Edits to a minibinder against bacterial PyrR

The target is PyrR, a bifunctional bacterial protein that regulates the pyr operon and also acts as a uracil phosphoribosyltransferase.

Target sequence: MTTHNVPAMLEDMAQQLKQRCAKQVPLMIGIHTGGVWVAEQLHKMLELPQPLGSLNISFYRDDFTQIGMHPQVNPSHIPYSVENQSIILVDDVLYTGRTIRAAINEIFDYGRPAAIHLAVLVDRGGRELPIQADVVGKQMQPGPGEQIKLSGPAPLELSTV

Starting design: MKVKEVDLDSDEVKELIEEIKEYPKDRGLKESKLDGNFLFFLFEDGSNEVIRIINFDEEDLKR

Predicted complex (target, then binder):
């Protein structure tokens, strides 16, 4: 089992986000569940004035029904207008890009943002869609049989098992 | 990434895809993909553009 310095990764991500968003105070939206944990830390570090938003994407995924998460437990919550806003969209692990596609689709149901800055704690490769995160905590590709595990919310710990 | 939402018919989508292939080389298009009602563009400098197409179905391009 390998552990990683998540606090240092988050500090680096926050610095990059400050630079990218220097012209306009952004909104921040985390993707449940690990993305919200990461976003909570970044939101605090950036001292953003608007509350953290969240999206529940998992209820769109199942063979024919929801899997793993009931919407009533972790509902999407966007307590502000996204219209013409700069958004930091946060997830824990970027894999195929399909979760990000679904998140963008749901954001457009709330309005039309001016920009979305994608921030992920881990980019593991394996894309099915041509999506690249704007800010990456760490790039890693798990070997055969390895899995990337994020546990949290406190402490936020990243390991490969 | 740049994001926008547009209302295009299938002929206009085909024209847009062809136009993007002719993007100035200083950005360099690395990859593009139509997936459902989304057009994704990834450039050599690592930037993205994503376009959501209103009232569009990928099946309309197969006609």
């Amino acid at each position: 089992m390998t552990t990683h310095n998540v606090p240092a990764m988050l500090e680096d991500m926050a610095q990059q986000l400050k630079q990218r968003c220097a012209k306009q105070v952004p909104l921040m939206i985390g993707i449940h569940t690990g993305g919200v944990w990461v976003a909570e830390q970044l939101h605090k570090m950036l001292e953003l004035p608007q509350p953290l938003g969240s999206l529940n994407i998992s209820f769109y995924r199942d063979d024919f029904t929801q899997i793993g998460m009931h919407p009533q437990v972790n509902p999407s919550h966007i307590p502000y207008s996204v219209e013409n806003q700069s958004i930091i969209l946060v997830d824990d692990v970027l894999y195929t890009g399909r979760t990000i596609r679904a998140a963008i689709n749901e954001i457009f149901d709330y309005g039309r943002p001016a920009a979305i800055h994608l921030a992920v704690l881990v980019d593991r490769g394996g894309r099915e869609l041509p999506i690249q995160a704007d800010v990456v905590g760490k790039q890693m590709q798990p070997g055969p049989g390895e899995q990337i595990k994020l546990s949290g919310p406190a402490p936020l710990e990243l390991s490969t098992v | 990434m740049k994001v926008k939402e547009v209302d295009l018919d299938s002929d206009e989508v085909k024209e847009l895809i062809e136009e993007i292939k002719e993007y100035p080389k200083d950005r360099g298009l690395k990859e593009s993909k139509l997936d459902g009602n989304f057009l994704f563009f990834l450039f050599e400098d690592g930037s993205n553009e994503v376009i959501r197409i209103i009232n569009f179905d990928e099946e309309d391009l197969k006609r």

The binder has 63 residues, so any residue numbered higher belongs to the target. It lays its strands against a target helix and the neighboring strand and loops. At one edge, binder M1 pairs its backbone with target I116, while V3 and E5 rest against F108. Binder F38 lies over the helix, flanked by salt bridges from D35 to R98 and R101 and from R52 to D109. Binder E31, K33, F40, L42 and N48 gather around the target loop running from E128 to Q132.

All structures and binding effects described here come from models, and experiments might show otherwise. Each design is made from, and compared with, the best one so far, called the parent.

1. Changing K to Q at position 4 and F to L at position 38 is predicted to be beneficial. Position 4, in the first strand, only grazes target F108 with either residue. In the third strand, L38 keeps the phenylalanine's contacts with target R101 and N105. Nearby, binder D35 settles against R101, N37 gains a hydrogen bond to N105 and V50 reaches I104, although N48 leaves I131. The smaller leucine may let its neighbors approach the helix, but the two edits cannot be credited separately. Both enter the parent.

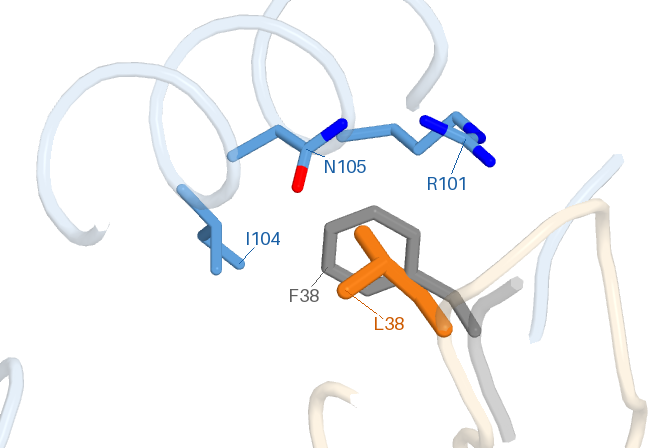
F to L at binder position 38 beside target R101, I104 and N105, with the old side chain in gray, the new one in orange and target residues in blue. The close-ups each come from a single predicted structure, whose polar contacts are dashed; the text counts only contacts that most of the models share.

2. With M to I at position 1 and R to E at position 27, predicted affinity is lower. I1 keeps the backbone hydrogen bonds to target I116 and D134 and still touches L118, but loses methionine's nonpolar contact with I116. Position 27, in the binder's helix, stays clear of the target. Binder N48 gains contacts with P130 and I131, evidently without making up the difference. The parent stays.

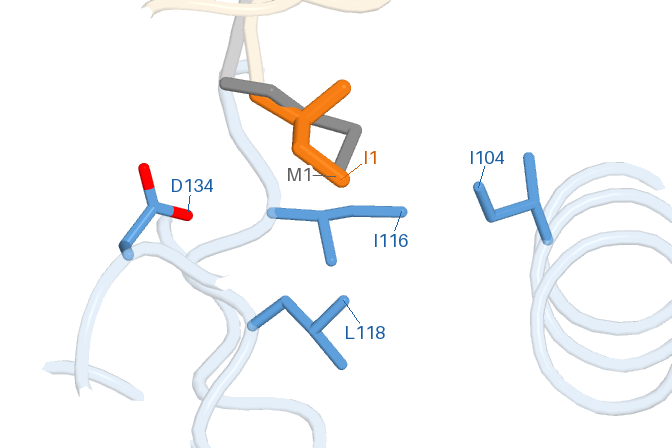
M to I at binder position 1, with target I104, I116, L118 and D134.

3. The combination of M to K at position 1 and L to Y at position 38 is predicted to be strongly deleterious. The design cannot be placed reliably on the target, so its contacts are unknown. Lysine would bring a charge to the hydrocarbon side chains of target I116 and L118, and tyrosine would add bulk against R101 and N105. Either could be responsible, and neither is kept.

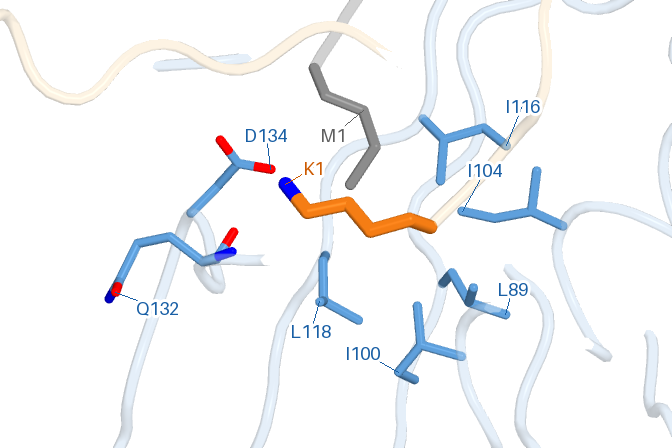
M to K at binder position 1, laid onto the parent's pose, with target L89, I100, I104, I116, L118, Q132 and D134.

4. Changing Q to F at position 4 and N to L at position 48 is predicted to diminish binding. F4 is as marginal to target F108 as glutamine was. In the fourth strand, L48 meets target I131 but cannot form asparagine's hydrogen bond to the Q132 backbone. Binder M1 gains I104 while losing its bond to D134, and F40 slips off R101. The new nonpolar contacts may not repay the lost hydrogen bonds. The parent is unchanged.

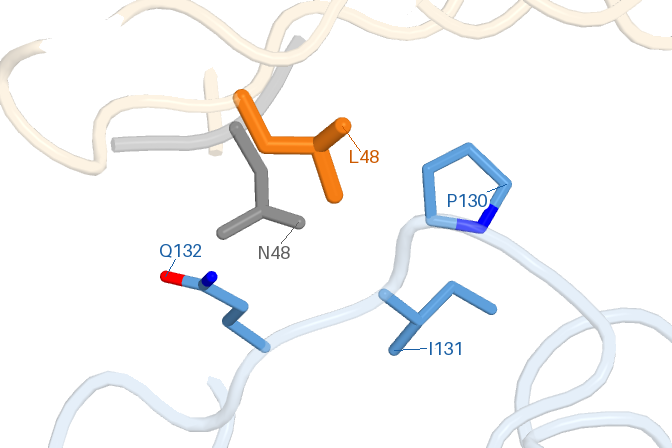
N to L at binder position 48, with target P130, I131 and Q132.

5. On its own, M to I at position 1 is predicted to be harmful. As in design 2, the backbone bonds and the contact with target L118 survive, the nonpolar contact with I116 goes, and binder N48 picks up I131. This edit therefore suffices for a predicted loss. Methionine's long, flexible chain probably fits between the target side chains better than the shorter, branched isoleucine. M1 stays.

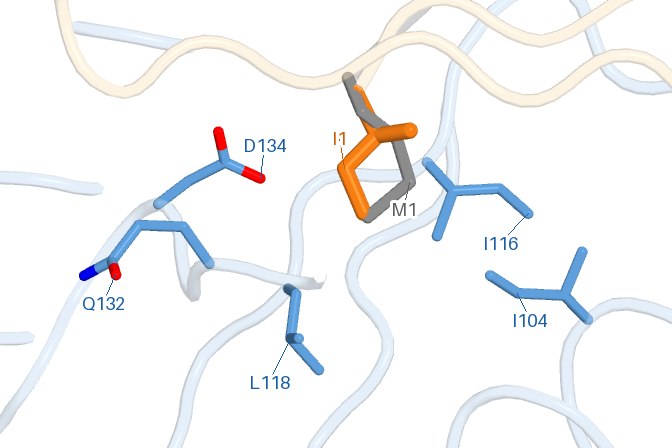
M to I at binder position 1, with target I104, I116, L118, Q132 and D134.

6. Predicted affinity is much lower after L to Y at position 42 and N to A at position 48. No dependable arrangement of the complex emerges. In the parent, L42 rests on target P130 and N48 bonds to the Q132 backbone. Tyrosine might crowd the proline, and alanine has no polar group to keep the bond, so both edits could disturb the hold on this loop. Both are dropped.

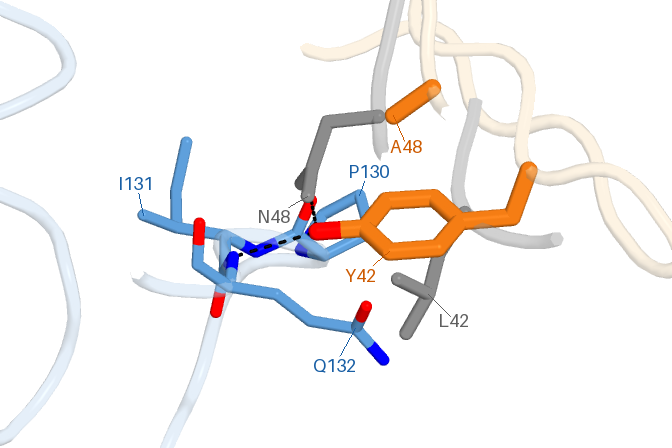
L to Y at binder position 42 and N to A at position 48, with target P130, I131 and Q132.

7. Together, D to K at position 35 and F to Y at position 40 are predicted to be deleterious. In the second strand, D35 forms salt bridges with target R98 and R101, whereas K35 retains only the contact with L129. Y40 still covers L129, P130 and I131 but loses R101, and binder R52 loses its bond to the N105 backbone. A positive charge beside two arginines is a plausible cause, though tyrosine may contribute. Neither is retained.

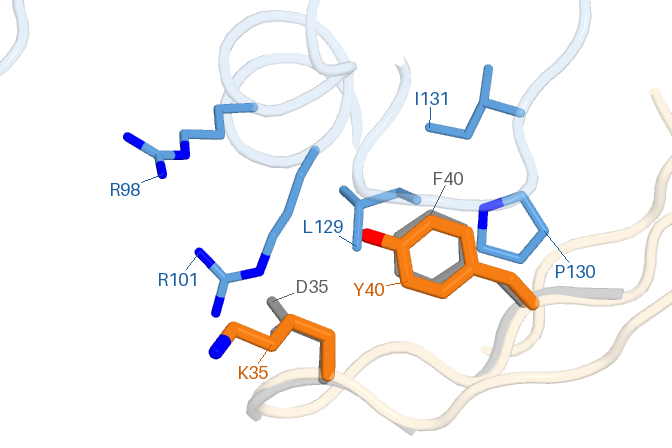
F to Y at binder position 40 and D to K at position 35, with target R98, R101, L129, P130 and I131.

8. The edits K to Q at position 33 and R to M at position 52 are predicted to diminish binding. Q33 removes a positive charge near target R98, but gives up the E128 backbone bond and the L129 contact, keeping only P130. M52 lies against target F108 and R112, without arginine's hydrogen bonds to N105 or salt bridge to D109. Binder V3 gains a backbone bond to A114 as M1 loses one to D134. The polar losses probably outweigh any relief from repulsion, and the parent stands.

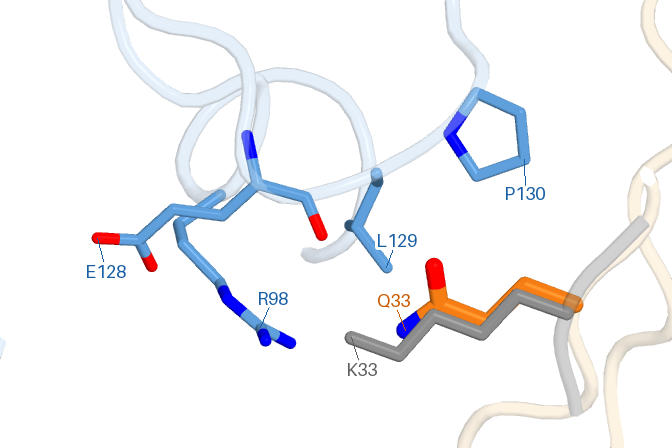
K to Q at binder position 33, with target R98, E128, L129 and P130.

9. A single edit, F to Y at position 43, is predicted to boost binding. Neither side chain at this third-strand position makes a lasting contact with the target, and the only interface change is that binder R52 loses its bond to the N105 side chain. The contacts do not explain the gain, which might arise within the binder's own fold. Y43 joins the parent.

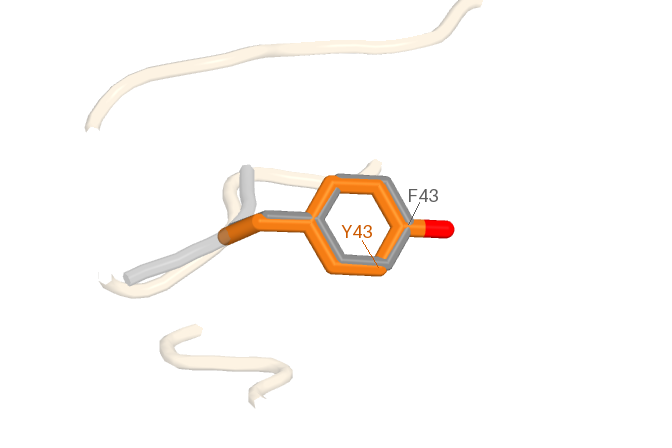
F to Y at binder position 43, with no target residue close enough to be drawn.

10. Changing I to K at position 54 is predicted to be neutral. This loop residue sits away from the target in both forms, which may be why a charge is tolerated. Binder L38 gains a contact with target I104 and R52 recovers its bond to the N105 side chain, to no clear effect. The parent keeps I54.

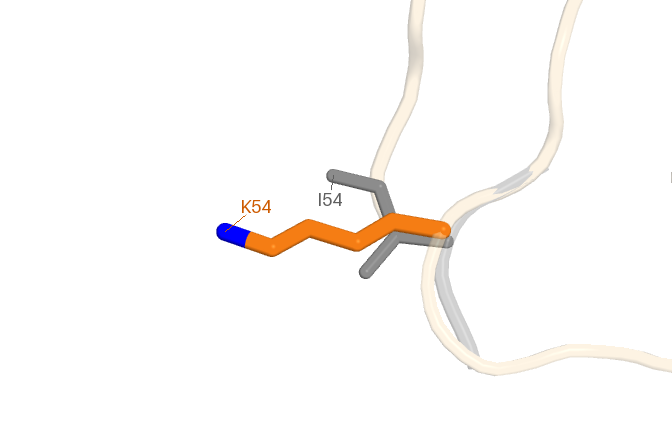
I to K at binder position 54, with no target residue close enough to be drawn.

11. In the parent that now carries Y43, M to I at position 1 is predicted to be very harmful. This time the model finds no reliable placement for the binder. The direction agrees with design 5 and supports a preference for methionine against target I116 and L118, although the larger penalty is unexplained. M1 again stays.

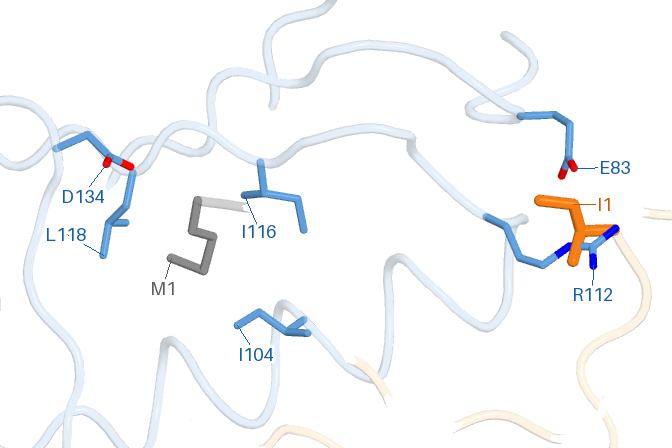
M to I at binder position 1, laid onto the parent's pose, with target E83, I104, R112, I116, L118 and D134.

12. Predicted affinity is lower with K to V at position 33. Like glutamine before it, valine touches target P130 but loses L129 and the bond to the E128 backbone. Binder L38 also leaves N105, while N37 and R52 gain hydrogen bonds to the target helix. Lysine's reach along the loop seems to be worth more than its proximity to R98 costs, and K33 is kept.

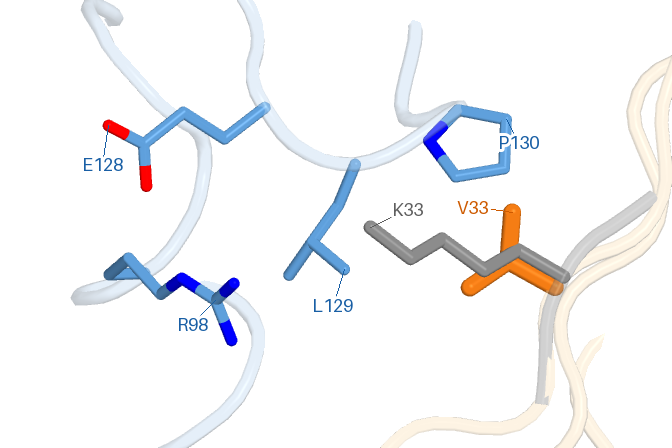
K to V at binder position 33, with target R98, E128, L129 and P130.

13. Changing D to N at position 35 and L to V at position 42 is predicted to diminish binding sharply. N35 hydrogen-bonds to target R101 but, being uncharged, forms neither salt bridge. V42 still touches P130. Binder M1 loses L118 and K33 loses L129, while the gains include a salt bridge from E5 to R112. Taken with design 7, this suggests that the arginine pair needs a negative partner, although position 35 is not edited alone in either. Both edits are discarded.

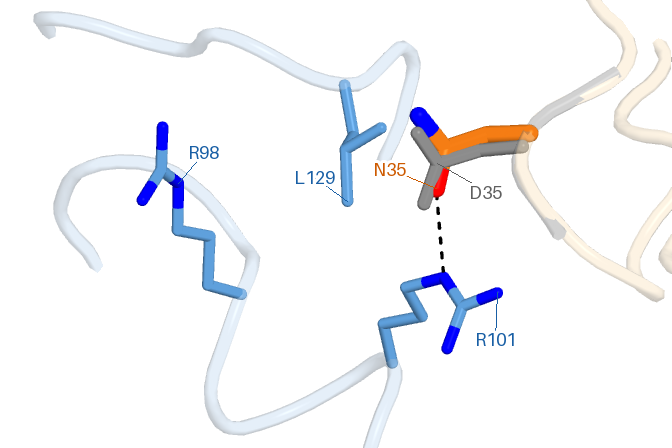
D to N at binder position 35, with target R98, R101 and L129.

14. The pairing of E to S at position 31 and R to W at position 52 is predicted to be strongly deleterious. The binder's position becomes too uncertain for contacts to be read. Serine may be too short to reach target P130 as E31 does. Tryptophan could in principle lie against F108, but cannot replace the salt bridge to D109. The parent remains as it is.

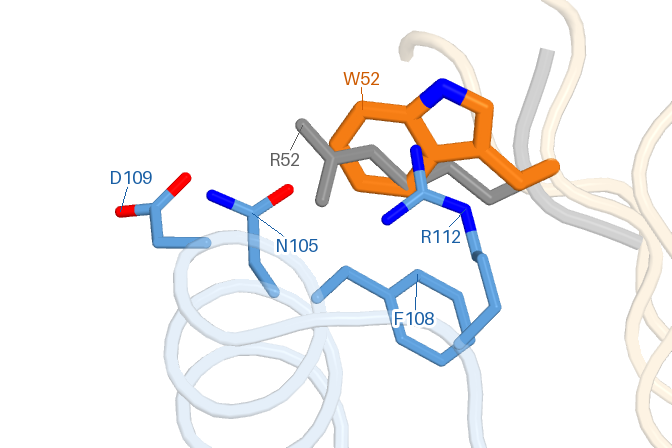
R to W at binder position 52, with target N105, F108, D109 and R112.

15. Changing I to L at position 17 and F to I at position 40 is predicted to be helpful. Position 17 lies in the binder's helix, off the interface. I40 keeps target P130 and I131 and gives up R101 and L129. Binder N37 gains a hydrogen bond to R101, N48 gains one to the P130 backbone and M1 reaches I104. K33 loses its E128 bond but also moves away from R98, and D35 lies less closely against R101. A smaller residue at 40 may let the sheet settle better, though L17 could act through the fold. Both edits pass into the parent.

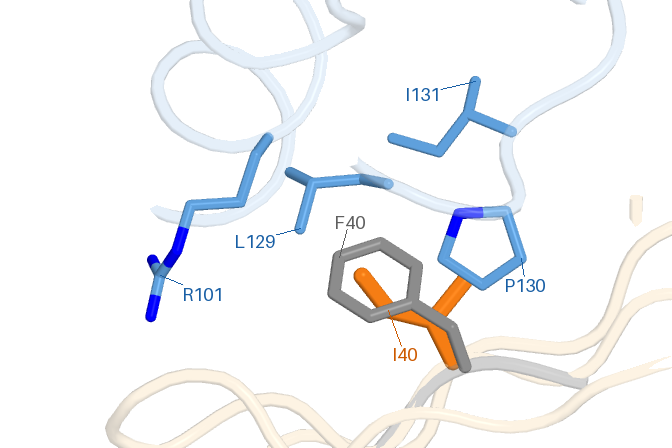
F to I at binder position 40, with target R101, L129, P130 and I131.

16. With Q to Y at position 4 and N to H at position 37, predicted affinity is far lower. Y4 only brushes target F108, and neighboring E5 loses its contact with that ring. In a binder loop, N37 hydrogen-bonds to both R101 and N105, whereas H37 just skims R101. The ring may be unable to match the amide's bonding geometry, though Y4 may share the blame. Neither edit is kept.

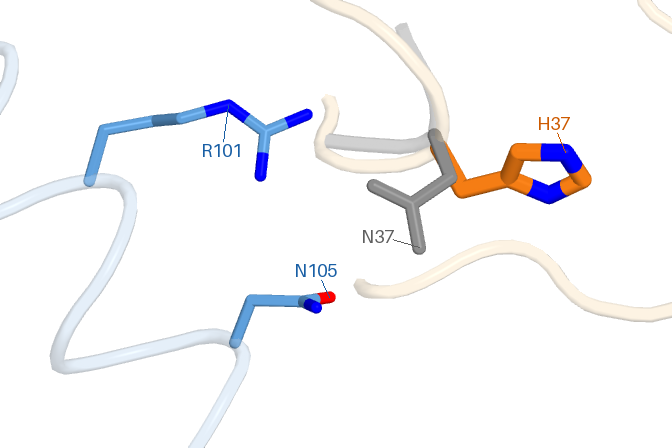
N to H at binder position 37, with target R101 and N105.

17. The edits G to L at position 46 and N to S at position 48 are predicted to be highly deleterious. L46 makes no more of target Q132 than glycine did. S48 loses the bonds to the P130 and Q132 backbone and the contact with I131, and binder M1 loses L118. Serine is probably too short to bridge the loop, and replacing glycine may also strain the binder's backbone. The parent stays.

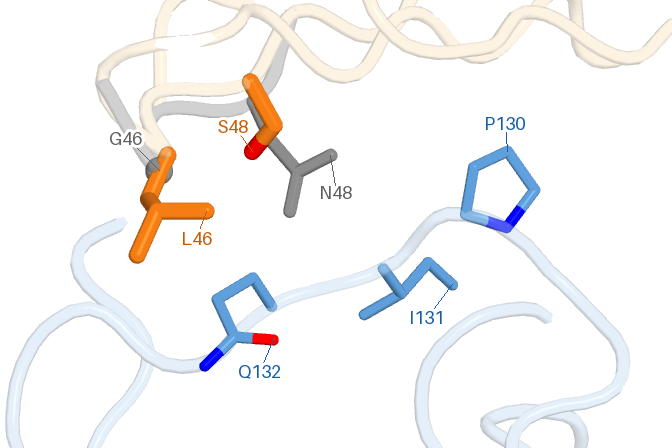
N to S at binder position 48 and G to L at position 46, with target P130, I131 and Q132.

18. Changing S to I at position 32 and R to Y at position 52 is predicted to diminish binding greatly. The complex has no trustworthy modelled geometry. S32 has only a slight contact with target P130, whereas R52 engages N105, F108 and D109. Tyrosine, like methionine and tryptophan, lacks the charge to pair with D109, a possible common cause, though I32 is not cleared. Both are set aside.

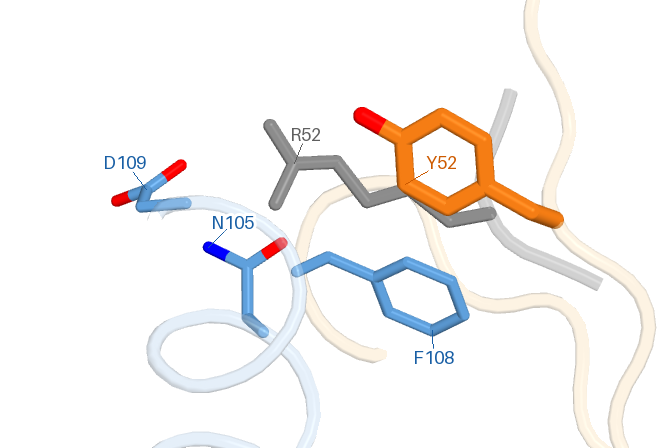
R to Y at binder position 52, laid onto the parent's pose, with target N105, F108 and D109.

19. Predicted affinity is much lower with Q to V at position 4 and N to Y at position 48. Again the binder cannot be located with confidence. Q4 is peripheral, while N48 holds the backbone of target P130 and Q132. As with leucine, alanine and serine, losing the amide is a likely cause, and tyrosine might also crowd the loop. Neither edit is carried forward.

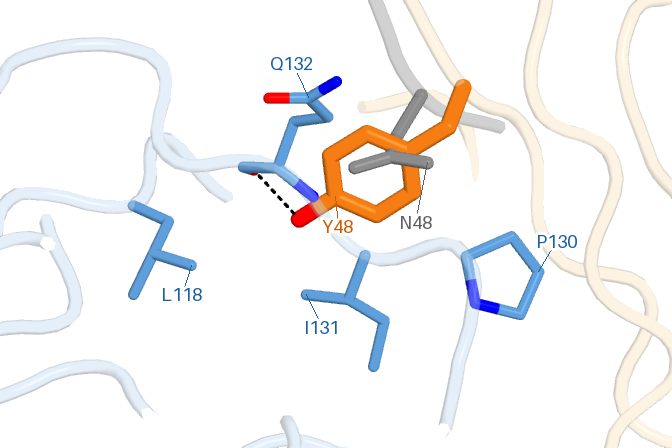
N to Y at binder position 48, with target L118, P130, I131 and Q132.

The best overall is design 15, which carries K to Q at position 4, I to L at position 17, F to L at position 38, F to I at position 40 and F to Y at position 43. Its predicted affinity is far higher than that of the starting design, and its interface is modelled with confidence.

Final design: MKVQEVDLDSDEVKELLEEIKEYPKDRGLKESKLDGNLLIFLYEDGSNEVIRIINFDEEDLKR

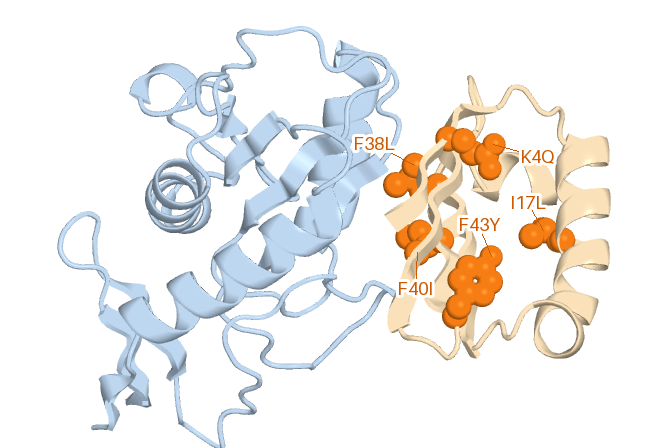
The whole final complex, with the target in pale blue, the binder in pale orange and the side chains that differ from the start as orange spheres.

On this target, the predictions favor methionine at binder position 1, paired by its backbone with I116 and lying among I104, I116 and L118, with V3 beside it against F108. Along the target helix they favor an acid at 35 for R98 and R101, a small amide at 37 for R101 and N105, and arginine at 52 for N105, F108 and D109. On the target loop they favor a long lysine at 33 over L129 and P130, and asparagine at 48 for the backbone of P130 and Q132. Medium-sized aliphatic residues at 38, 40, 42 and 50 complete the interface, and tyrosine at 43 is favored for reasons the contacts do not reveal.

The predictions disfavor isoleucine at 1 and valine at 33, each shown by a single edit. On the less direct evidence of paired edits, they also argue against removing the charge at 35 or 52, replacing the amide at 37 or 48, and placing tyrosine at 38, 40 or 42.